The target is an RNA-binding protein, or possibly one domain of it: MKLLISGLPQSASLDEVKALVFRYSHADCRDIELVGAADEHPAALIAVKGANWTTLNTIRRRLHGMYWHRCRLSVQVLSFWDVSEAAEARRQTRTAVPGRV

The starting binder is an antibody Fv: VH: EVQLVESGGGLVQPGGSLRLSCAASGFTLSNSIMNWVRQAPGKGLEWVGEIISSESFSTTHYAESVKGRFTISRDDSKNSLYLQMNSLKTEDTAVYYCARLGFPSIPGLGGEYDMDPWGQGTTVTVSS VL: DIVMTQTPLSLSVTPGQPASISCKSSQSLEYGDENIAFNWVLQKPGQSPQRLIYELSNRDSGVPDRFSGSGSGTDFTLKISRVEAEDVGVYYCMQSLDGYTFGQGTKLEIK

This is the structural model for those sequences.
């Protein structure tokens, strides 16, 4: 399972996103990927080691809808998201799961 | 026992530089949120900056009044936090504290947030 | 930066009487569901600052129950139901949502 943080400022670095998550949860997000880094509002796809759905949903409830660096964040838990970027382009492009490359 | 001890304060002329140290004991500075806070004589507390770090990342943030002049760093081998102060101004005269300012953890992800230790402070005087 | 504004800046109280300190933030300190990144810090005379109340209303270990924190959004209050001589010092509100910012401080004295 993974956490998706959308609506990030374009200037956000991976370390700043890790710090954001650490500040509000003390979770060390070692496995993190920026999606749409050239976009005005990129997203971050995050794995938290050892986290179950309840733990990830608690992080989501702390971060979802907050303003951070003048951007409103949207946070989702992806309960079965395939983390392989080589995975078949899923069905598509209209998927409700952002962050596919 | 958790303790923070600042050192390196002193008298310096405007435009000079000074490096403060903060030795931590009873916990590891990695996986922590560490801060510098200062207090000018007879004035209130002013946040200077933070370093948020774990084994996999480190990031720093600064108050606008010191941005570009001050740098926070750490040395994990000495379990110590540093504040490098450059281009010092008379307005930087203060007692400087290091502090671990925490945030509530989530059960199952980390230790429970139980205290915010502050050091005893070290005095910096910037005067001609 | 988030600005924190305290009132009053000085308070003189007869022992046994209540005291109240207000703090306003320049923006909401709410995060997620029912969480507020707002804290109170006490600096007793000649001592380093110490945490008093965290996350709006949670008293730190060893803080008497005569201290209570409350508020919502941008408006916060510290109340002391009965002031004692040991309560003297400077009380600071502090936001912890984006970095940290302190109010100007309220000096509490015994009349």
């Amino acid at each position: 399972m993974k956490l998706l943080i959308s609506g990030l400022p374009q200037s956000a670095s991976l370390d700043e996103v890790k710090a954001l998550v650490f500040r509000y949860s003390h979770a060390d997000c070692r496995d993190i990927e920026l999606v749409g880094a050239a976009d005005e509002h990129p997203a971050a796809l995050i794995a938290v080691k050892g986290a179950n759905w309840t733990t990830l949903n608690t992080i989501r409830r702390r971060l979802h809808g907050m303003y951070w660096h003048r951007c409103r964040l949207s946070v989702q838990v992806l309960s079965f998201w395939d983390v392989s970027e080589a995975a078949e382009a899923r069905r598509q492009t209209r998927t409700a799961v952002p962050g596919r490359v | 026992e958790v303790q923070l001890v600042e050192s390196g304060g002193g008298l310096v002329q405007p435009g000079g530089s000074l490096r403060l140290s903060c030795a931590a004991s009873g916990f590891t500075l990695s996986n922590s949120i560490m801060n510098w806070v200062r207090q000018a004589p007879g004035k209130g507390l002013e946040w200077v900056g933070e370093i948020i770090s774990s084994e996999s990342f480190s990031t720093t943030h600064y108050a606008e009044s010191v941005k570009g002049r001050f740098t926070i760093s750490r040395d994990d081998s000495k379990n110590s936090l540093y504040l490098q102060m450059n281009s010092l101004k008379t307005e930087d005269t203060a007692v400087y504290y290091c502090a671990r300012l925490g945030f509530p953890s989530i059960p199952g992800l980390g230790g429970e947030y139980d205290m915010d230790p502050w050091g005893q402070g070290t005095t910096v005087t910037v005067s001609s | 930066d988030i600005v924190m504004t305290q009132t009053p800046l000085s308070l003189s109280v007869t022992p046994g009487q209540p005291a109240s300190i207000s703090c306003k933030s320049s923006q909401s300190l709410e995060y997620g569901d029912e969480n507020i990144a707002f804290n109170w810090v006490l600096q007793k005379p000649g001592q380093s600052p110490q945490r008093l109340i965290y996350e709006l209303s949670n008293r730190d270990s060893g803080v008497p129950d005569r201290f209570s924190g409350s508020g919502s959004g941008t408006d916060f209050t510290l109340k002391i139901s009965r002031v004692e001589a040991e309560d003297v010092g400077v009380y600071y509100c502090m936001q912890s949502l984006d970095g940290y910012t302190f109010g100007q401080g309220t000096k509490l004295e015994i009349k």

The site is mostly helical. Target residues Ala19, Phe22 and Tyr24 offer packing surface around Arg23, a loop carries His26 and Asp28, and another helix runs from Thr55 to Arg60, Arg61 and Arg62.

Binder residues carry H: or L: for the heavy or light chain, and target residues have no prefix. Numbering is sequential along each chain. All structures and binding outcomes here are computed predictions, not measurements.

## Mutant 1: H:I33T, H:L109F

Problem: H:Ile33 rests against Phe22 and Arg23, and H:Leu109 against Thr55 and Ile59. H:I33T with H:L109F: keep or toss?

Solution: Either; predicted binding is about the same, so the starting design stays. H:Thr33 only grazes its neighbours, H:Phe109 trades Ile59 for Ala27 and Val48, and L:Tyr100 loses its hydrogen bond to Arg23. Gains and losses may cancel.

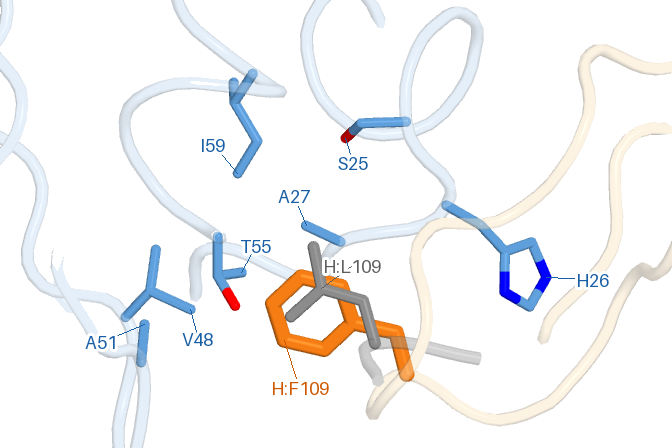
H:L109F near Ala27, Val48, Thr55 and Ile59, with the old side chain gray, the new one orange and target residues blue. These views use one predicted model apiece and draw its polar contacts as dashes; only those that persist from model to model count as bonds in the text.

## Mutant 2: H:P107K, H:L109F

Problem: H:Pro107 brushes Thr55, which H:Leu109 also contacts. Would H:P107K with H:L109F improve our hit?

Solution: No, it is predicted to be a lateral change. The lysine finds no lasting partner, while the phenylalanine covers Ala27, Val48, Ala51 and Thr55. This patch seems to accept a larger hydrophobic group without rewarding it.

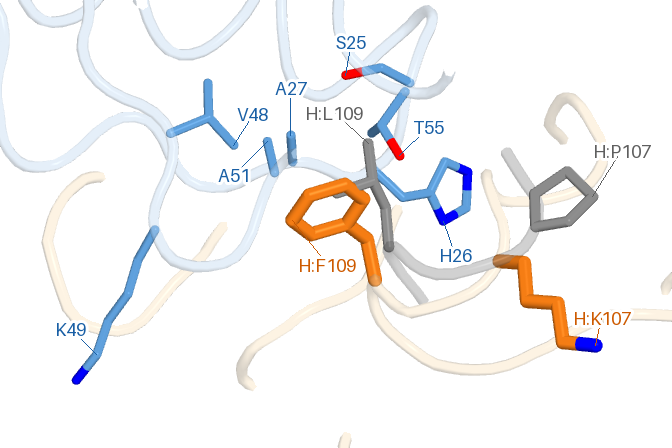
H:L109F and H:P107K beside Ala27, Val48, Ala51 and Thr55.

## Mutant 3: H:P104G, H:I106G

Problem: H:Pro104 makes a backbone hydrogen bond to Arg62, and H:Ile106 nestles among Ser25, Thr58, Ile59 and Arg62. Would H:P104G with H:I106G compromise the binder's hold?

Solution: Yes, the predicted hold weakens. The mutant cannot be placed reliably on the target. Two glycines plausibly loosen the loop while removing hydrophobic surface.

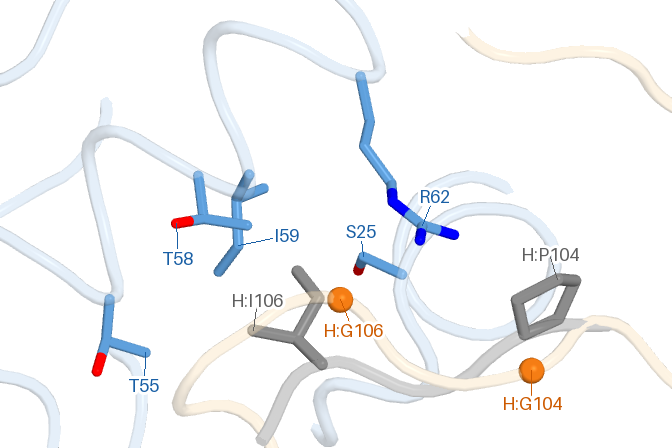
H:I106G and H:P104G with Ser25, Thr58, Ile59 and Arg62.

## Mutant 4: H:F103Y, L:Y31F

Problem: H:Phe103 lies against Arg23 and Tyr24, and L:Tyr31 against Tyr24 and Arg62. After H:F103Y and L:Y31F, does the antibody bind more or less avidly?

Solution: Apparently neither, by the prediction. Both rings keep those partners; L:Phe31 adds Met66, and H:Tyr103 drops a backbone hydrogen bond to His26. The rings probably matter more than the hydroxyls.

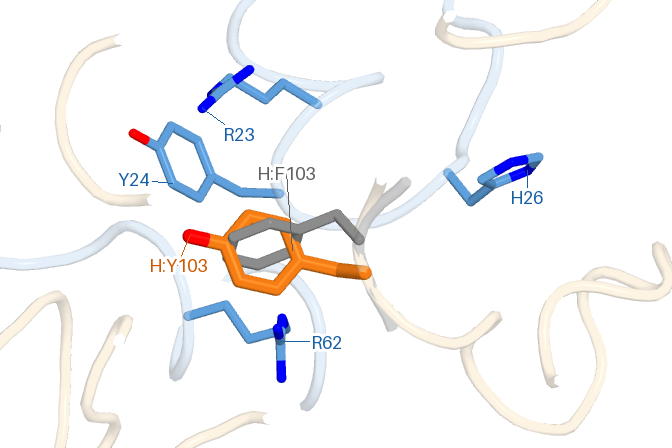
H:F103Y among Arg23, Tyr24, His26 and Arg62.

## Mutant 5: H:F57N, H:F103I, H:S105T, L:L97Y

Problem: H:Phe57 covers Asp15, Lys18, Ala19 and Phe22, and H:Phe103 covers Arg23 and Tyr24. H:Ser105 touches His26, and L:Leu97 has a backbone hydrogen bond to Tyr24. Judge H:F57N, H:F103I, H:S105T and L:L97Y together: does binding drop?

Solution: Yes, predicted binding drops steeply, and no trustworthy pose emerges. Losing two aromatic rings is a likely cause, though the four effects cannot be separated.

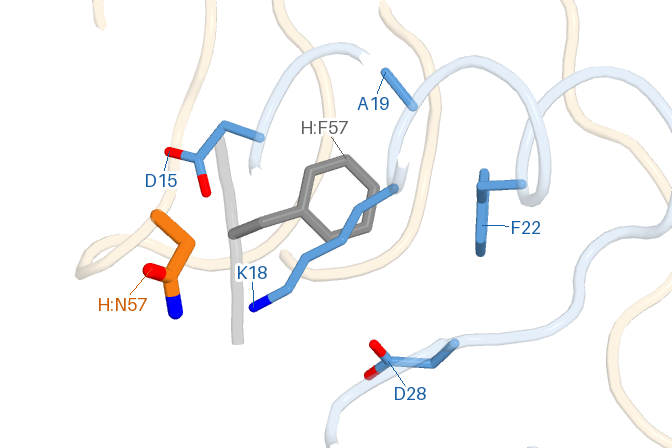
H:F57N laid onto the earlier design's pose, near Asp15, Lys18, Ala19 and Phe22.

## Mutant 6: H:E50Q, H:S105Y

Problem: H:Glu50 forms a salt bridge with Arg23, and H:Ser105 touches His26. Is H:E50Q with H:S105Y an improvement over the best design so far?

Solution: No, it is predicted to be on par. Neutral H:Gln50 gives up the bridge, which therefore seems dispensable here. H:Tyr105 gains a backbone hydrogen bond to Arg62, and H:Phe103 shifts its packing to His26, perhaps compensating.

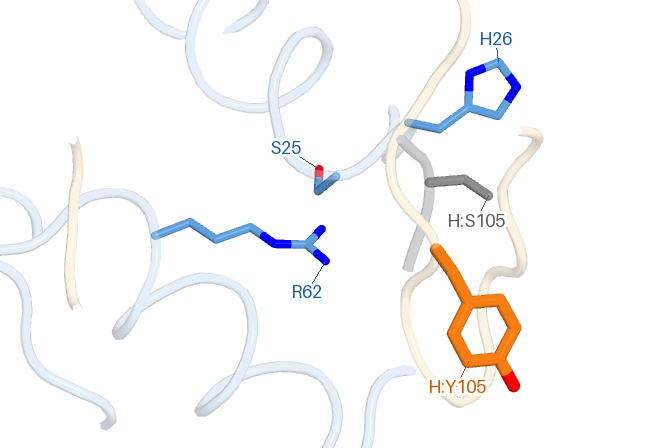
H:S105Y beside Ser25, His26 and Arg62.

## Mutant 7: H:I106V, L:D33E

Problem: H:Ile106 contacts Ser25, Thr58, Ile59 and Arg62, while L:Asp33 lies against Arg61, bonded backbone to backbone. H:I106V with L:D33E: keep or toss?

Solution: Keep; predicted binding improves, and both substitutions carry forward. H:Val106 retains only Ser25 and Thr58, but L:Glu33 adds salt bridges to Arg60 and Arg61. Glutamate's extra methylene probably brings its charge within reach, although the valine may also contribute.

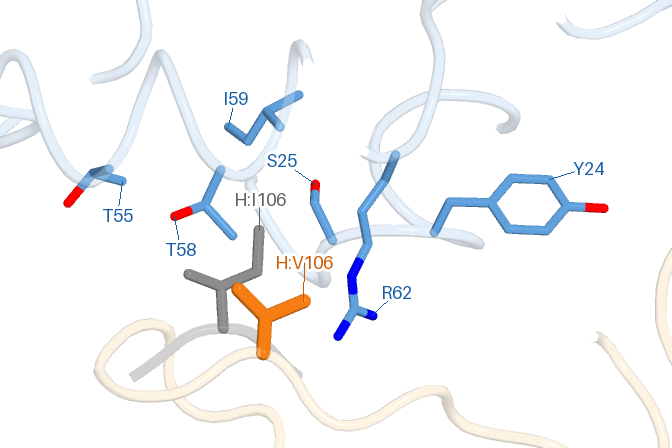
H:I106V among Ser25, Thr58, Ile59 and Arg62.

## Mutant 8: H:S54N, L:S96V

Problem: H:Ser54 hydrogen-bonds to Asp28, and L:Ser96 has a backbone hydrogen bond to Arg23. Would switching to H:S54N with L:S96V improve our hit?

Solution: No, the computed change is sideways. Both bonds disappear, but L:Tyr100 regains a hydrogen bond to Arg23 that mutant 7 had lost, possibly offsetting them.

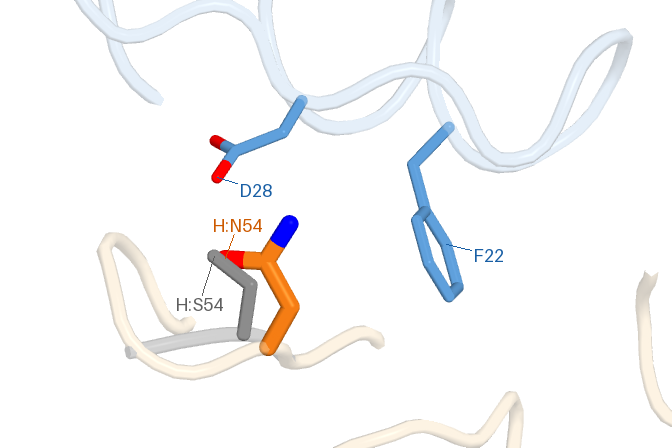
H:S54N next to Phe22 and Asp28.

## Mutant 9: H:I52T, L:Y31G

Problem: H:Ile52 sits on Ala19 and Phe22, and L:Tyr31 on Tyr24, Arg62 and Met66. Would H:I52T with L:Y31G compromise the hold?

Solution: Yes, severely, the prediction suggests. No dependable pose remains to inspect. Stripping nonpolar surface from two parts of the interface at once may be responsible.

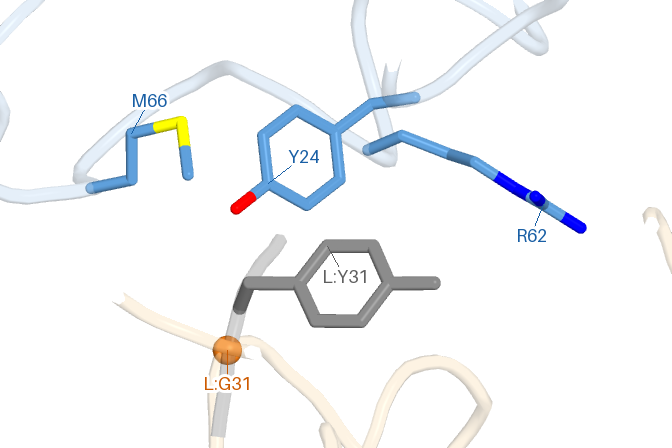
L:Y31G laid onto the earlier design's pose, near Tyr24, Arg62 and Met66.

## Mutant 10: H:S56R, L:Y31V

Problem: H:Ser56 hydrogen-bonds to Asp28, and L:Tyr31 spans Tyr24, Arg62 and Met66. After H:S56R and L:Y31V, does the antibody bind more or less avidly?

Solution: Less avidly, as modelled. H:Arg56 lies against Asp28 and Arg30 without the hydrogen bond, and L:Val31 reaches only Tyr24. With mutants 4 and 9, this suggests that L:31 needs a ring, though it never changes alone.

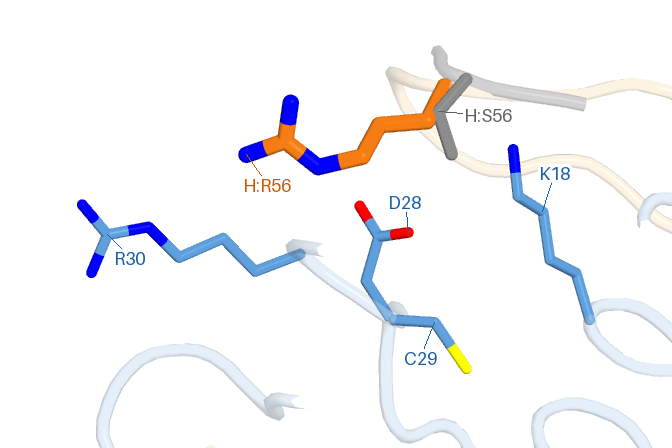
H:S56R near Lys18, Asp28 and Arg30.

## Mutant 11: H:S56A, H:F57L, H:S105G, L:Y100R

Problem: H:Ser56 bonds to Asp28, H:Phe57 covers the helix around Ala19, H:Ser105 now has a backbone hydrogen bond to Arg62, and L:Tyr100 leans on Arg23. Judge H:S56A, H:F57L, H:S105G and L:Y100R together: does binding drop?

Solution: No, predicted binding holds steady. H:Gly105 keeps its bond, and H:Leu57 retains Asp15, Lys18 and Ala19. Yet the leucine misses Phe22, H:Ala56 loses the Asp28 bond, and L:Arg100 puts positive charge beside Arg23. The contacts do not explain this tolerance.

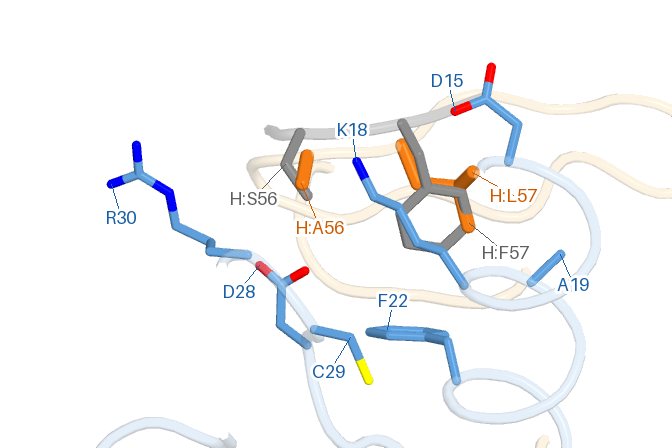
H:F57L and H:S56A with Asp15, Lys18, Ala19, Phe22 and Asp28.

## Mutant 12: H:S54G, H:S105P, H:D114Y, L:S96N

Problem: H:Ser54 bonds to Asp28, H:Ser105 and L:Ser96 make backbone hydrogen bonds to Arg62 and Arg23 respectively, and H:Asp114 has no stable target contact. Do H:S54G, H:S105P, H:D114Y and L:S96N improve on the best design so far?

Solution: Yes, a predicted improvement, and all four carry forward. H:Pro105 settles against His26, L:Asn96 keeps the Arg23 bond, and H:Tyr114 finds no steady partner. H:Gly54 merely skims Asp28, and H:Ser56 switches its hydrogen bond to Lys18. Proline may stiffen the loop helpfully, but no substitution is isolated.

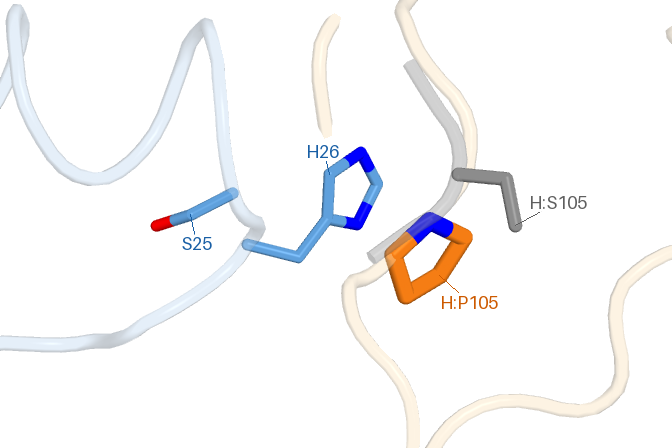
H:S105P beside Ser25 and His26, with the old binder laid onto the new pose.

## Mutant 13: L:E34A, L:N96H

Problem: L:Glu34 forms a salt bridge with Arg61, and L:Asn96 a backbone hydrogen bond with Arg23. L:E34A with L:N96H: keep or toss?

Solution: Toss; predicted binding worsens. Alanine cannot pair with Arg61, and the histidine hardly meets Arg23. Either loss could account for the decline.

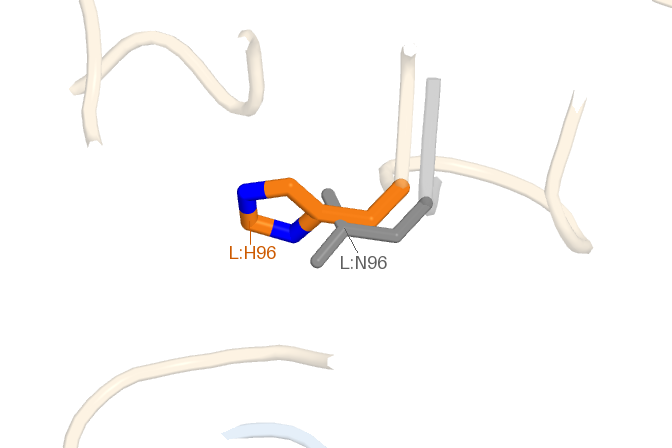
L:N96H, with no target residue close enough to draw.

## Mutant 14: H:I33V, H:M115S

Problem: H:Ile33 touches Phe22 and Arg23, while H:Met115 has no persistent target contact. Would H:I33V with H:M115S improve our hit?

Solution: Yes, binding is expected to improve, and both carry forward. H:Val33 keeps Phe22, H:Glu50 gains packing against Arg23, and L:Tyr31 loses Tyr24. H:Ser115 still lacks a target partner. The smaller valine may let Arg23 settle against H:Glu50, but the contacts offer no clear explanation.

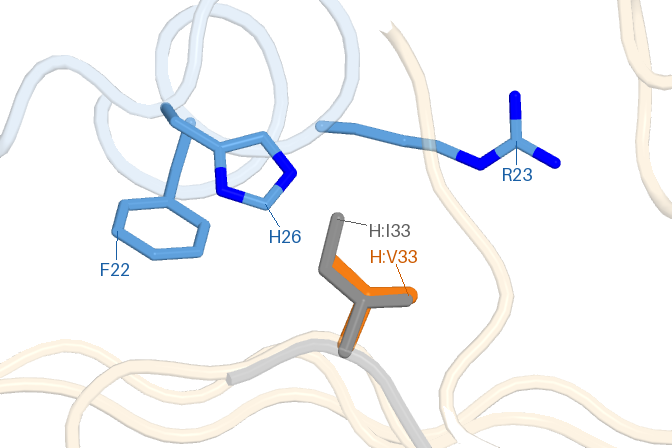
H:I33V near Phe22, Arg23 and His26.

## Mutant 15: H:F57L, L:E33D

Problem: H:Phe57 covers Asp15, Lys18, Ala19 and Phe22, and L:Glu33 pairs with Arg60 and Arg61. Would H:F57L with L:E33D compromise the hold?

Solution: Yes, the predicted hold is far weaker. H:Leu57 keeps only Asp15, its neighbours lose hydrogen bonds to Lys18 and Asp28, and L:Asp33 no longer bridges to Arg60. Leucine is tolerated in mutant 11, which points toward the shorter acid, though leucine may also fit worse in these altered surroundings.

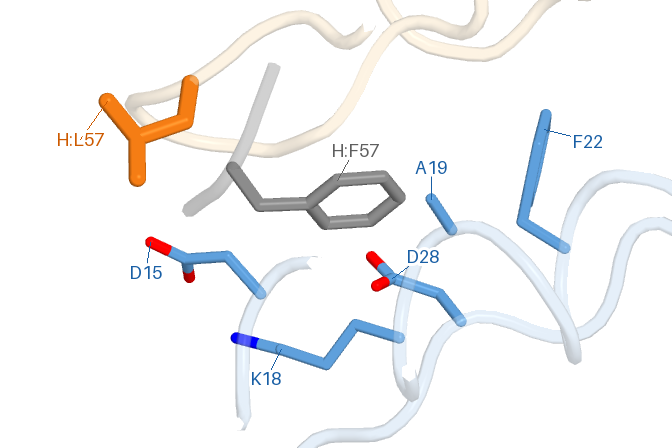
H:F57L against Asp15, Lys18, Ala19 and Phe22.

## What this target wants

Mutant 14 is the best design overall, with far better predicted binding than the start: VH: EVQLVESGGGLVQPGGSLRLSCAASGFTLSNSVMNWVRQAPGKGLEWVGEIISGESFSTTHYAESVKGRFTISRDDSKNSLYLQMNSLKTEDTAVYYCARLGFPPVPGLGGEYYSDPWGQGTTVTVSS VL: DIVMTQTPLSLSVTPGQPASISCKSSQSLEYGEENIAFNWVLQKPGQSPQRLIYELSNRDSGVPDRFSGSGSGTDFTLKISRVEAEDVGVYYCMQNLDGYTFGQGTKLEIK

It carries H:I33V, H:S54G, H:S105P, H:I106V, H:D114Y, H:M115S, L:D33E and L:S96N, and its interface is modelled with confidence.

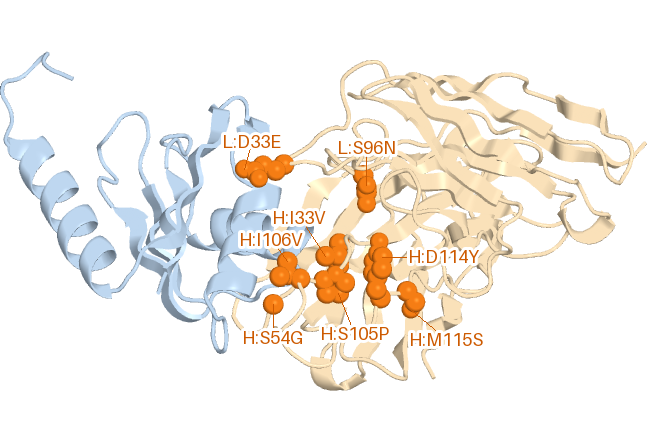
The whole final complex, with the target pale blue, the binder pale orange and side chains that differ from the start as orange spheres.

The predictions favor hydrophobic cover for the helix around Ala19 and Phe22, supplied by H:Val33, H:Ile52 and H:Phe57. They also favor aromatic rings at H:103, over Arg23 and Tyr24, and at L:31, over Arg62 and Met66. Arg60 and Arg61 appear to want acids with enough reach, here glutamates at L:33 and L:34. Arg23 is held by H:Glu50 and backbone hydrogen bonds with the light chain, but seems more forgiving about charge. The favored heavy-chain loop is proline-rich, with H:Val106 and H:Leu109 against the helix bearing Thr55.

The predictions argue against putting glycines at both H:104 and H:106, shrinking L:31, removing the H:57 and H:103 rings together, and shortening or removing those two glutamates. Because every mutant combines substitutions, each of these preferences remains an inference.